Antibody Fv variants against a Marinitoga DUF370 domain-containing protein

The target was a DUF370 domain-containing protein from Marinitoga: MAIINVTKNSFIIAERIHSIIPEKFSHFKRLKKEHRNTTSLVDLTYGKSVKSILFTDSGHMFLLAIPVNKIFEKIRRVNEQ

The starting Fv, with heavy (HC) and light (LC) chains each numbered sequentially, was: VH: EVQLVESGAEVKKPGSSVKVSCKASGGTSVLDYISWVRQAPGQGLEWMGRIARRSGGTRYAQKFQGRVTITADESTSTAYMELSSLRSEDTAVYYCARFVLTESEFYREYWGQGTTVTVSS VL: QSALTQPASVSGSLGQSVTISCTGTSSDIGRYGLVSWYQQHPGKAPNLMIYDTNRRSGVSNRFSGSKSGNTASLTISGLQAEDEADYYCSSVSVDEFEVFGGGTKLTVL

The predicted pose of the binder on its target:
């Protein structure tokens, strides 16, 4: 079970990832507006620019300040252990 | 070139089990899943479950929970789907599909040729 | 019964445009923002065409995806004979990796 950190204090189980989309393809402003009062969208940017959206198989969407390539690097390093 | 090659057609009696294999050529990516999707004659696609190739973590559709087991053997690059307690309604083409998340395309998908499983008495 | 509802069939003439709809039957399914579209010719495995609103590499720009609220749409412009196929939408459901719509048969007249 590979676990990666996406902020200092927030972790994602890699096998629960459905997809990861860069911000330029994600329509994240629409998603924020549509999901404003739900628990399915979780903003983990802490005020920084959105760089990716990570979707889990539980139906949650995470707004991240980490670009997709860095997320893949984190997963690769854990998988190589 | 990535290919998924499935095992050959099967004819089974009700109450038995079937195990379909899916060999995935090429290496394993950091986010790499094998999913199983079936299609009964004249019917739509039905997702059965998937395995994460690196960790062995599985997810099953609620409809098949308890009857389906998905496994993977990394040394042979082969995934397996076993369906037990077969009924005539399980007659279908069974596809394996590989879902790979990549930085350049976000999502690459490859399908096997399909395995016909016929359940008859 | 599928959690994603599609019309059973649609038709259009060569050169025209058609739109295939995909509506979630649960208030939360279509809201996850990821709806994919698959094309399936008879006797063949499905082929991914659209991932969310992005075309897969190598897919003609005649195919476009859009969505609004709980409904996604696949639009095929400039219909050609080879577009005659079955089309499936898919999305993420709660506690499952994927769910498919019931499928739509496109007939090119």
């Amino acid at each position: 079970m590979a676990i990666i950190n996406v902020t200092k204090n927030s972790f994602i189980i890699a096998e629960r990832i459905h997809s990861i989309i860069p911000e330029k393809f994600s329509h994240f402003k629409r998603l924020k507006k549509e999901h404003r009062n739900t628990t399915s969208l979780v903003d983990l940017t802490y005020g920084k620019s959105v760089k990716s959206i990570l979707f889990t198989d539980s139906g949650h969407m995470f707004l991240l300040a980490i670009p997709v390539n860095k997320i893949f690097e984190k997963i690769r390093r854990v998988n190589e252990q | 070139e990535v290919q998924l090659v499935e095992s050959g057609a099967e004819v089974k009696k009700p109450g038995s089990s079937v195990k379909v294999s899916c060999k995935a050529s090429g290496g394993t990516s950091v986010l790499d899943y094998i999913s199983w999707v079936r299609q009964a004659p004249g019917q739509g696609l039905e997702w059965m479950g998937r395995i994460a190739r690196r960790s062995g973590g599985t997810r099953y559709a609620q409809k098949f929970q308890g009857r389906v087991t998905i496994t993977a053997d990394e040394s042979t690059s082969t995934a397996y789907m076993e369906l037990s307690s077969l009924r005539s309604e399980d007659t279908a083409v069974y596809y394996c599909a590989r879902f790979v998340l990549t930085e350049s395309e976000f999502y690459r998908e490859y399908w096997g040729q399909g395995t016909t499983v016929t359940v008859s008495s | 019964q599928s959690a994603l509802t599609q019309p059973a069939s649609v038709s259009g003439s060569l050169g025209q445009s058609v739109t295939i709809s995909c509506t979630g039957t649960s208030s939360d399914i279509g809201r996850y923002g990821l709806v994919s579209w698959y094309q399936q010719h008879p006797g063949k495995a499905p082929n991914l065409m659209i991932y969310d609103t992005n075309r897969r590499s190598g897919v003609s720009n005649r195919f476009s995806g859009s969505k609004s609220g709980n409904t996604a749409s696949l639009t095929i412009s400039g219909l050609q004979a080879e577009d005659e196929a079955d089309y499936y939408c898919s999305s993420v459901s709660v506690d499952e990796f994927e769910v498919f719509g019931g499928g739509t048969k496109l007939t090119v007249l």

All structures here were computed, and every effect on binding is a prediction, not a measurement.

The first candidate carried LC p.Asp95Glu in CDR-L3, where the aspartate only grazed target Asp57. The mutation appeared beneficial to predicted binding, and this candidate became the baseline. The glutamate held no steady contact, so the benefit may have been indirect. LC Asn54 gained a hydrogen bond to the backbone of target Phe25 and LC Glu98 gained one to target His18, although LC Phe97 stopped packing on that histidine.

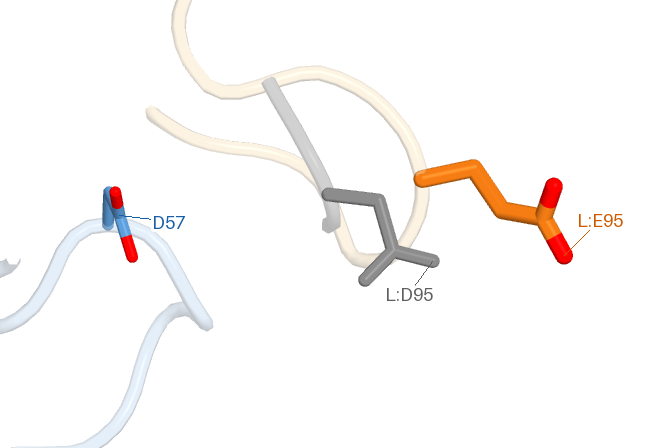
LC p.Asp95Glu beside target Asp57, with the old side chain gray, the new one orange and the target blue. Throughout, dashed lines are the polar contacts of just the one model drawn; the discussion ignores those that don't recur across predictions.

HC p.Leu31Phe changed a CDR-H1 leucine nestled among target Ala14, Ile17, Phe72 and Ile75. The predicted binding outlook was strongly negative. The candidate could not be placed on the target with confidence, perhaps because this hydrophobic patch had no room for a larger, rigid ring.

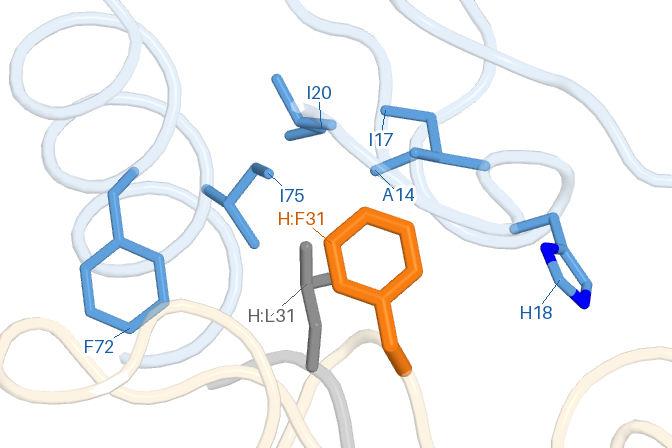
HC p.Leu31Phe among target Ala14, Ile17, Phe72 and Ile75.

HC p.Ser55Arg replaced a CDR-H2 serine that lay against target Glu15 and hydrogen-bonded to it. For modeled binding, the result was a loss relative to the baseline. The arginine formed a salt bridge with target Glu15 and reached target Ala2 and the Val78 backbone. However, HC Leu31 lost target Ala14 and Phe72, and HC Glu103 lost target Asn69. The long side chain may have disturbed more useful packing than it added.

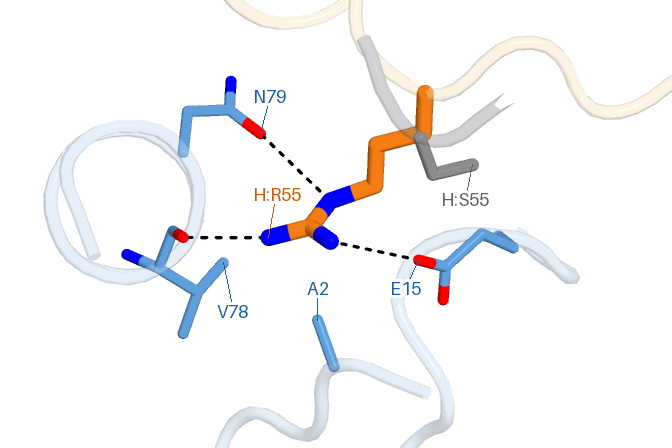
HC p.Ser55Arg with target Ala2, Glu15, Val78 and Asn79.

HC p.Arg50Tyr replaced a CDR-H2 arginine that hydrogen-bonded to the backbone of target Glu15 and formed a salt bridge with target Asp57. The expected effect was much weaker binding. No reliable pose emerged. Tyrosine lacks the charged guanidinium group, which probably suited this acidic part of the target.

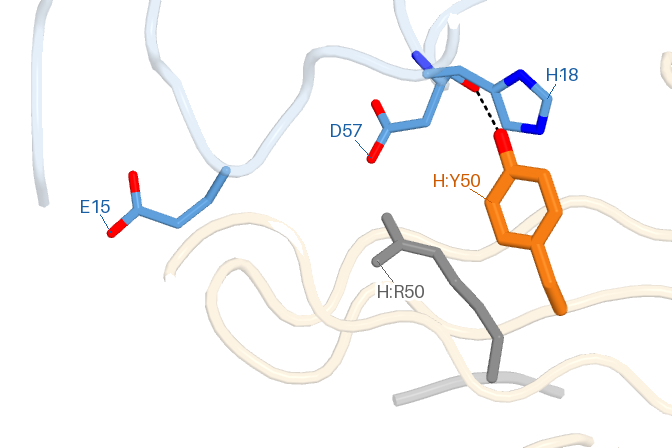
HC p.Arg50Tyr with target Glu15, His18 and Asp57.

The next candidate combined HC p.Gly57Asp/HC p.Phe106Tyr/LC p.Phe97Trp. The CDR-H2 glycine had brushed target Glu15, HC Phe106 in CDR-H3 had rested on target Pro22 and Phe25, and LC Phe97 in CDR-L3 on target Asp57. Predicted binding after these mutations was tentatively reduced. The aspartate paired with target Arg16, the tyrosine traded target Phe25 for Val68, and the tryptophan added target His18. Hydrogen bonds from HC Arg50 and HC Ser55 to target Glu15 disappeared, as did that from LC Thr53 to target His27. These losses may have outweighed the gains, but this candidate alone could not assign blame.

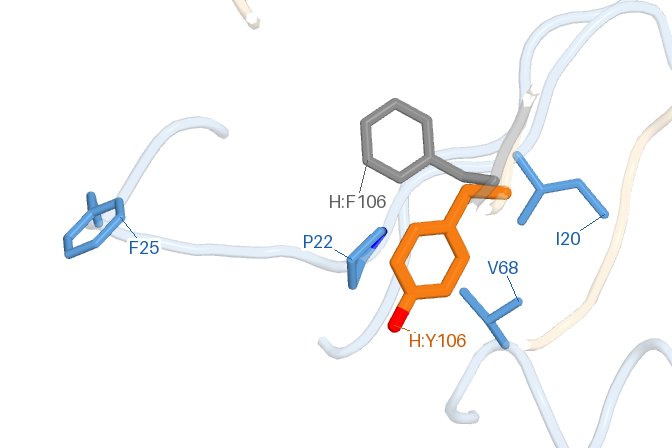
HC p.Phe106Tyr with target Ile20, Pro22, Phe25 and Val68.

LC p.Thr53Arg changed the CDR-L2 threonine that hydrogen-bonded to target His27. The model suggested that this left affinity lower than before. The arginine found no stable partner, and the hydrogen bonds from LC Asn54 and LC Glu98 were also lost. A short polar side chain seemed a better match for this spot.

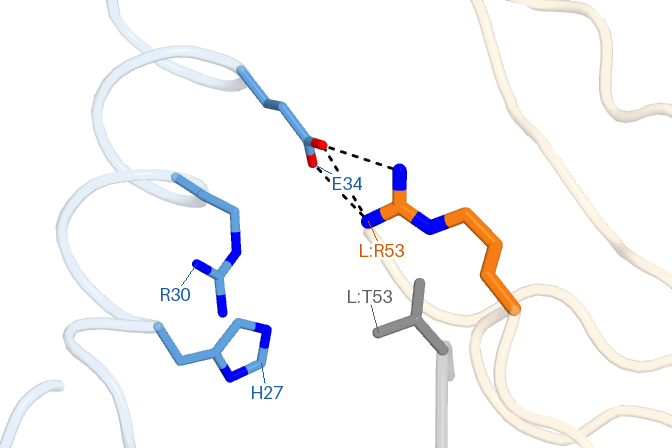
LC p.Thr53Arg near target His27, Arg30 and Glu34.

LC p.Phe97Trp was then made alone, replacing the phenylalanine that rested on target Asp57. It appeared beneficial to computed binding and joined the baseline. The tryptophan packed against target Ile17, His18 and Asp57 and hydrogen-bonded through its backbone to that histidine, while LC Glu98 lost its bond there. The broader ring probably covered this surface more fully. The earlier triple's loss therefore likely involved one or both of its HC mutations.

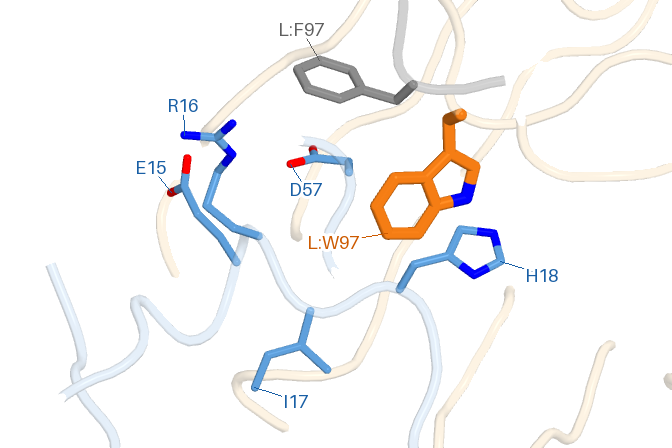
LC p.Phe97Trp with target Ile17, His18 and Asp57.

HC p.Glu105Phe altered a CDR-H3 glutamate that had no lasting contact with the target. The predicted binding outlook was likely neutral, and the baseline was retained. The new ring reached target Pro22, but HC Leu31 lost target Ala14 and LC Trp97 lost its backbone hydrogen bond to target His18. The gain and losses may have canceled out.

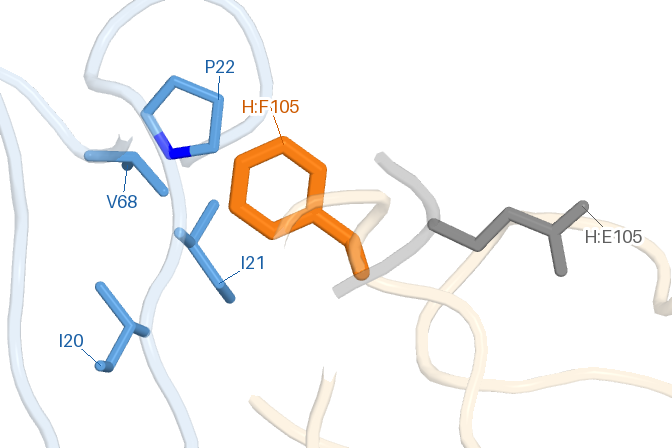
HC p.Glu105Phe near target Ile20, Ile21, Pro22 and Val68.

HC p.Thr102Ser removed a methyl group from a CDR-H3 residue in marginal contact with target Phe72. Modeled binding showed a loss relative to the baseline. The serine was equally peripheral, and HC Val30 gained packing on target Arg76, so the contacts did not explain the result.

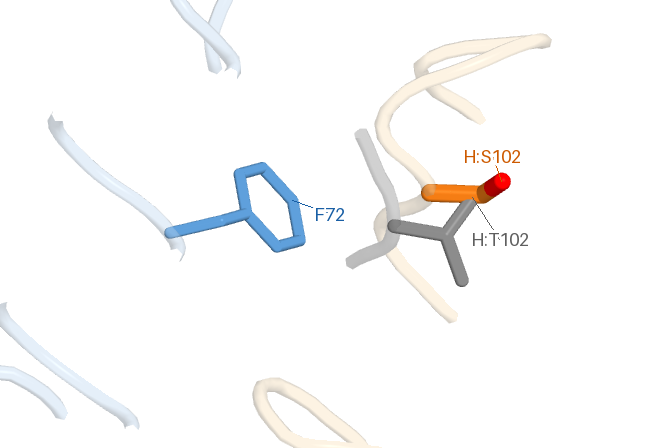
HC p.Thr102Ser beside target Phe72.

HC p.Arg50His returned to the arginine that linked the target's Glu15 backbone and Asp57. The expected effect was that binding became far weaker. As with tyrosine, no trustworthy pose was obtained. Histidine is shorter and mostly uncharged at neutral pH, so both substitutions suggested a need for arginine's reach and charge.

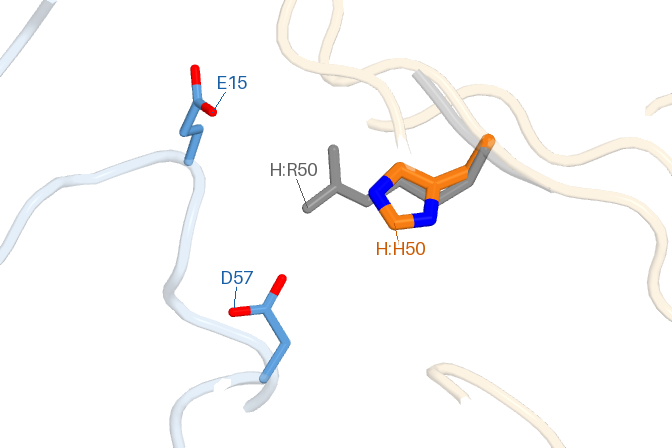
HC p.Arg50His, laid onto the baseline pose, with target Glu15 and Asp57.

Another candidate carried HC p.Phe99Arg/HC p.Leu101Phe/LC p.Trp97Phe. In CDR-H3, HC Phe99 had no steady contact and HC Leu101 lay along target Ile17, His18 and Ser19, while LC Trp97 covered target Ile17, His18 and Asp57. Binding afterward was tentatively predicted to be reduced. The arginine hydrogen-bonded to target His18 and HC Phe101 reached target Phe72, but neither new phenylalanine touched target Ile17. Giving up the tryptophan plausibly contributed, given its earlier benefit, though the HC effects could not be separated.

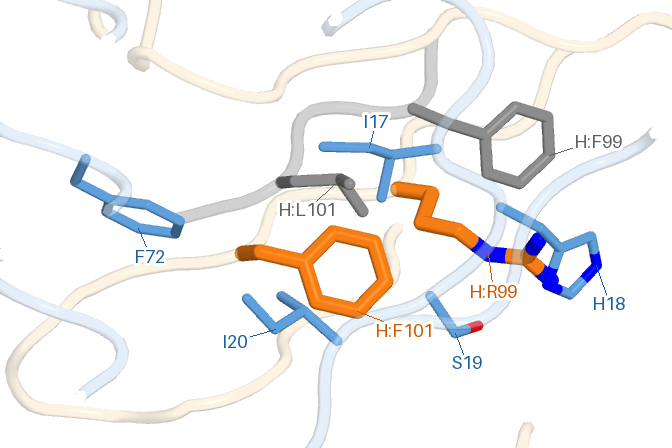
HC p.Phe99Arg/HC p.Leu101Phe with target Ile17, His18, Ser19, Ile20 and Phe72.

HC p.Val30Leu/LC p.Arg31Leu/LC p.Tyr32Thr changed CDR-H1 and CDR-L1 together. The valine had packed on target Ala14, Ile75 and Val78, with a backbone hydrogen bond to target Asn79. The arginine had hydrogen-bonded to target His35 and Gly59, and the tyrosine had leaned on that glycine. The model put affinity lower than before. HC Leu30 touched more of the target but lost the hydrogen bond, LC Leu31 had no steady partner, and LC Thr32 only skimmed target Leu31 and His35. A loosened CDR-L1 was a plausible cause, although no mutation was tested alone.

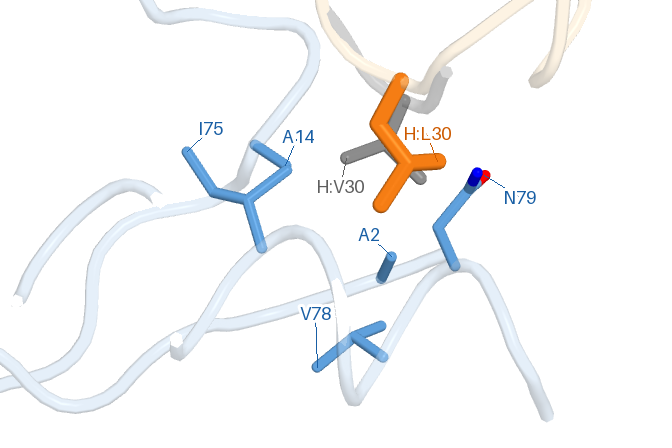
HC p.Val30Leu among target Ala2, Ala14, Ile75, Val78 and Asn79.

LC p.Leu34Lys replaced a CDR-L1 leucine that sat against target Phe55. It appeared highly detrimental to predicted binding. The lysine left that ring and made only glancing contact with target His18 and Ser19, while HC Phe106 lost target Phe25. A charged side chain was probably poorly tolerated at this hydrophobic site.

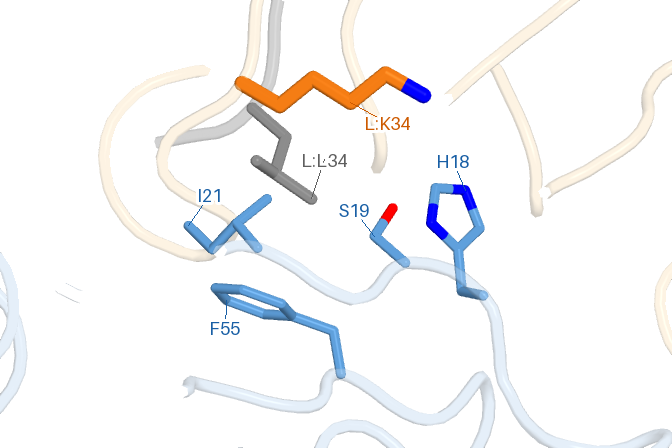
LC p.Leu34Lys with target His18, Ser19, Ile21 and Phe55.

The next candidate carried HC p.Glu105Phe/LC p.Val92Leu/LC p.Glu95Asp, the last restoring the starting residue. Neither glutamate had a steady contact, and the CDR-L3 valine packed on target His18. The predicted binding outlook was likely positive, and all three entered the baseline. HC Phe105 covered target Pro22 and Phe25, LC Leu92 spanned target His18 and Asp57, and LC Asp95 made a backbone-to-backbone hydrogen bond with target Asp57. LC Tyr32 also gained a bond to the target Thr56 backbone, though LC Trp97 lost its bond to target His18. The phenylalanine had been neutral alone and glutamate had earlier been preferred at LC 95, which hinted at the leucine or a joint effect without establishing either.

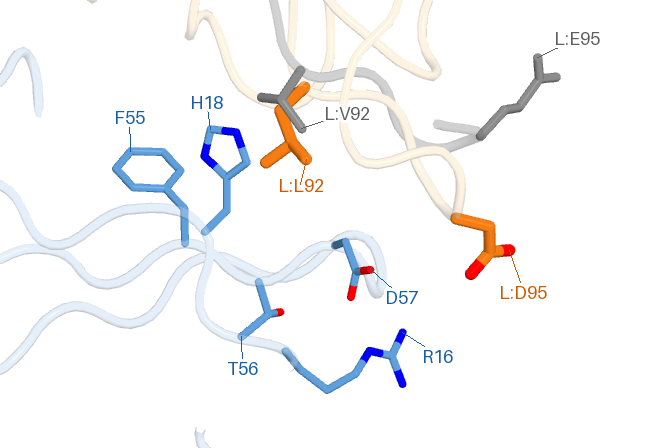
LC p.Val92Leu/LC p.Glu95Asp with target Arg16, His18, Phe55, Thr56 and Asp57.

HC p.Phe99Gly removed a ring that, in this baseline, packed on target His18. For modeled binding, the result was a large loss. Glycine made no steady contact, and CDR-L1 lost hydrogen bonds to target Thr56 and Gly59 along with packing on target Met61. The ring may have supported the surrounding loops, whereas glycine would leave a cavity and a more flexible backbone.

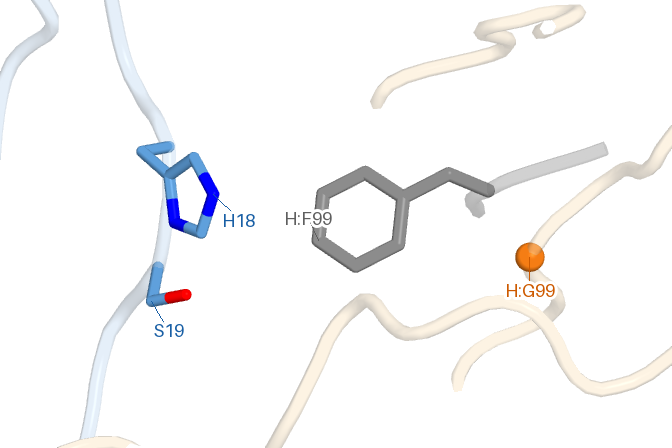
HC p.Phe99Gly near target His18 and Ser19.

HC p.Phe99Leu/HC p.Phe106Tyr/LC p.Tyr32Phe changed three aromatic residues. HC Phe99 had touched target His18, and HC Phe106 target Phe25. LC Tyr32 had packed on target Phe55, Gly59 and Met61 and hydrogen-bonded to the target backbone at Thr56 and Gly59. The expected effect was weaker binding. Neither new HC residue kept a steady contact, and LC Phe32 retained packing on target Phe55 and Gly59 but, lacking the hydroxyl, made no hydrogen bonds. CDR-L2 also lost its bonds to target Phe25 and His27. Any of the three mutations could have contributed.

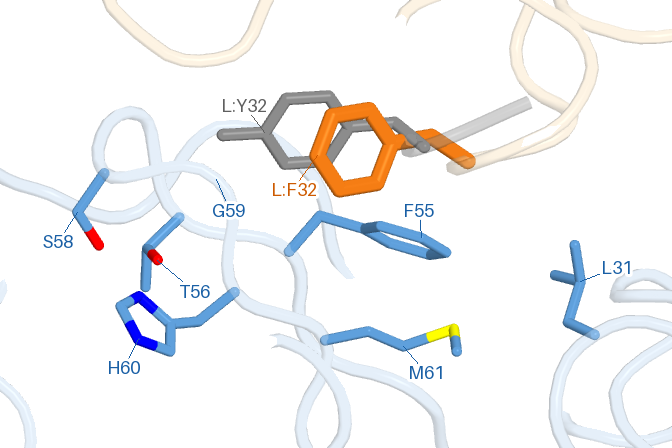
LC p.Tyr32Phe with target Phe55, Thr56, Gly59 and Met61.

A further candidate carried HC p.Tyr33Pro/HC p.Phe106Gln/LC p.Arg31Leu. The CDR-H1 tyrosine had hydrogen-bonded to the target backbone at Ala14 and Ile17 and lain against target Glu15. The phenylalanine had touched target Phe25, and the arginine had bonded to target His35 and Gly59. Predicted binding afterward was sharply reduced, tentatively. With no dependable pose, the cause stayed uncertain. Proline could not supply the tyrosine's hydrogen bonds and might have distorted the loop, but the other mutations also removed interacting side chains.

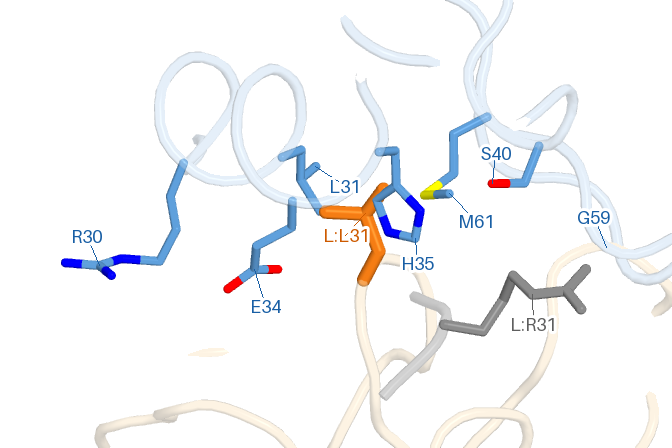
LC p.Arg31Leu, laid onto the baseline pose, near target Glu34, His35 and Gly59.

The best design overall differed from the start by HC p.Glu105Phe/LC p.Val92Leu/LC p.Phe97Trp. It had a confidently modeled interface and was predicted to bind far better than the starting Fv.

Its sequence was: VH: EVQLVESGAEVKKPGSSVKVSCKASGGTSVLDYISWVRQAPGQGLEWMGRIARRSGGTRYAQKFQGRVTITADESTSTAYMELSSLRSEDTAVYYCARFVLTESFFYREYWGQGTTVTVSS VL: QSALTQPASVSGSLGQSVTISCTGTSSDIGRYGLVSWYQQHPGKAPNLMIYDTNRRSGVSNRFSGSKSGNTASLTISGLQAEDEADYYCSSLSVDEWEVFGGGTKLTVL

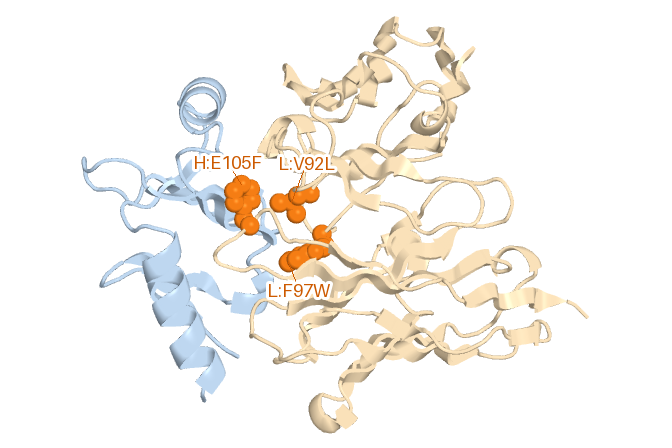
The final complex, with the target pale blue, the binder pale orange and side chains that differ from the start as orange spheres.

Overall, the predictions favored large nonpolar side chains around target His18: tryptophan at LC 97, phenylalanine at HC 99 and, less certainly, leucine at LC 92. They favored leucine at HC 31 against target Ala14, Ile17, Phe72 and Ile75, and at LC 34 against target Phe55. The clearest polar preferences were arginine at HC 50, by target Glu15 and Asp57, and small hydroxyl-bearing residues at HC 55 and LC 53, facing target Glu15 and His27. Combined mutations gave weaker support for tyrosines at HC 33 and LC 32 and arginine at LC 31, all bonding to the target backbone, and for phenylalanines at HC 105 and HC 106 by target Pro22 and Phe25.

The predictions disfavored replacing HC Arg50, stripping the ring from HC 99, placing a charge at LC 34 or putting phenylalanine at HC 31. Less severely, they disfavored arginine at HC 55 or LC 53 and serine at HC 102. Added bulk seemed useful where it extended packing while leaving the neighboring contacts largely intact.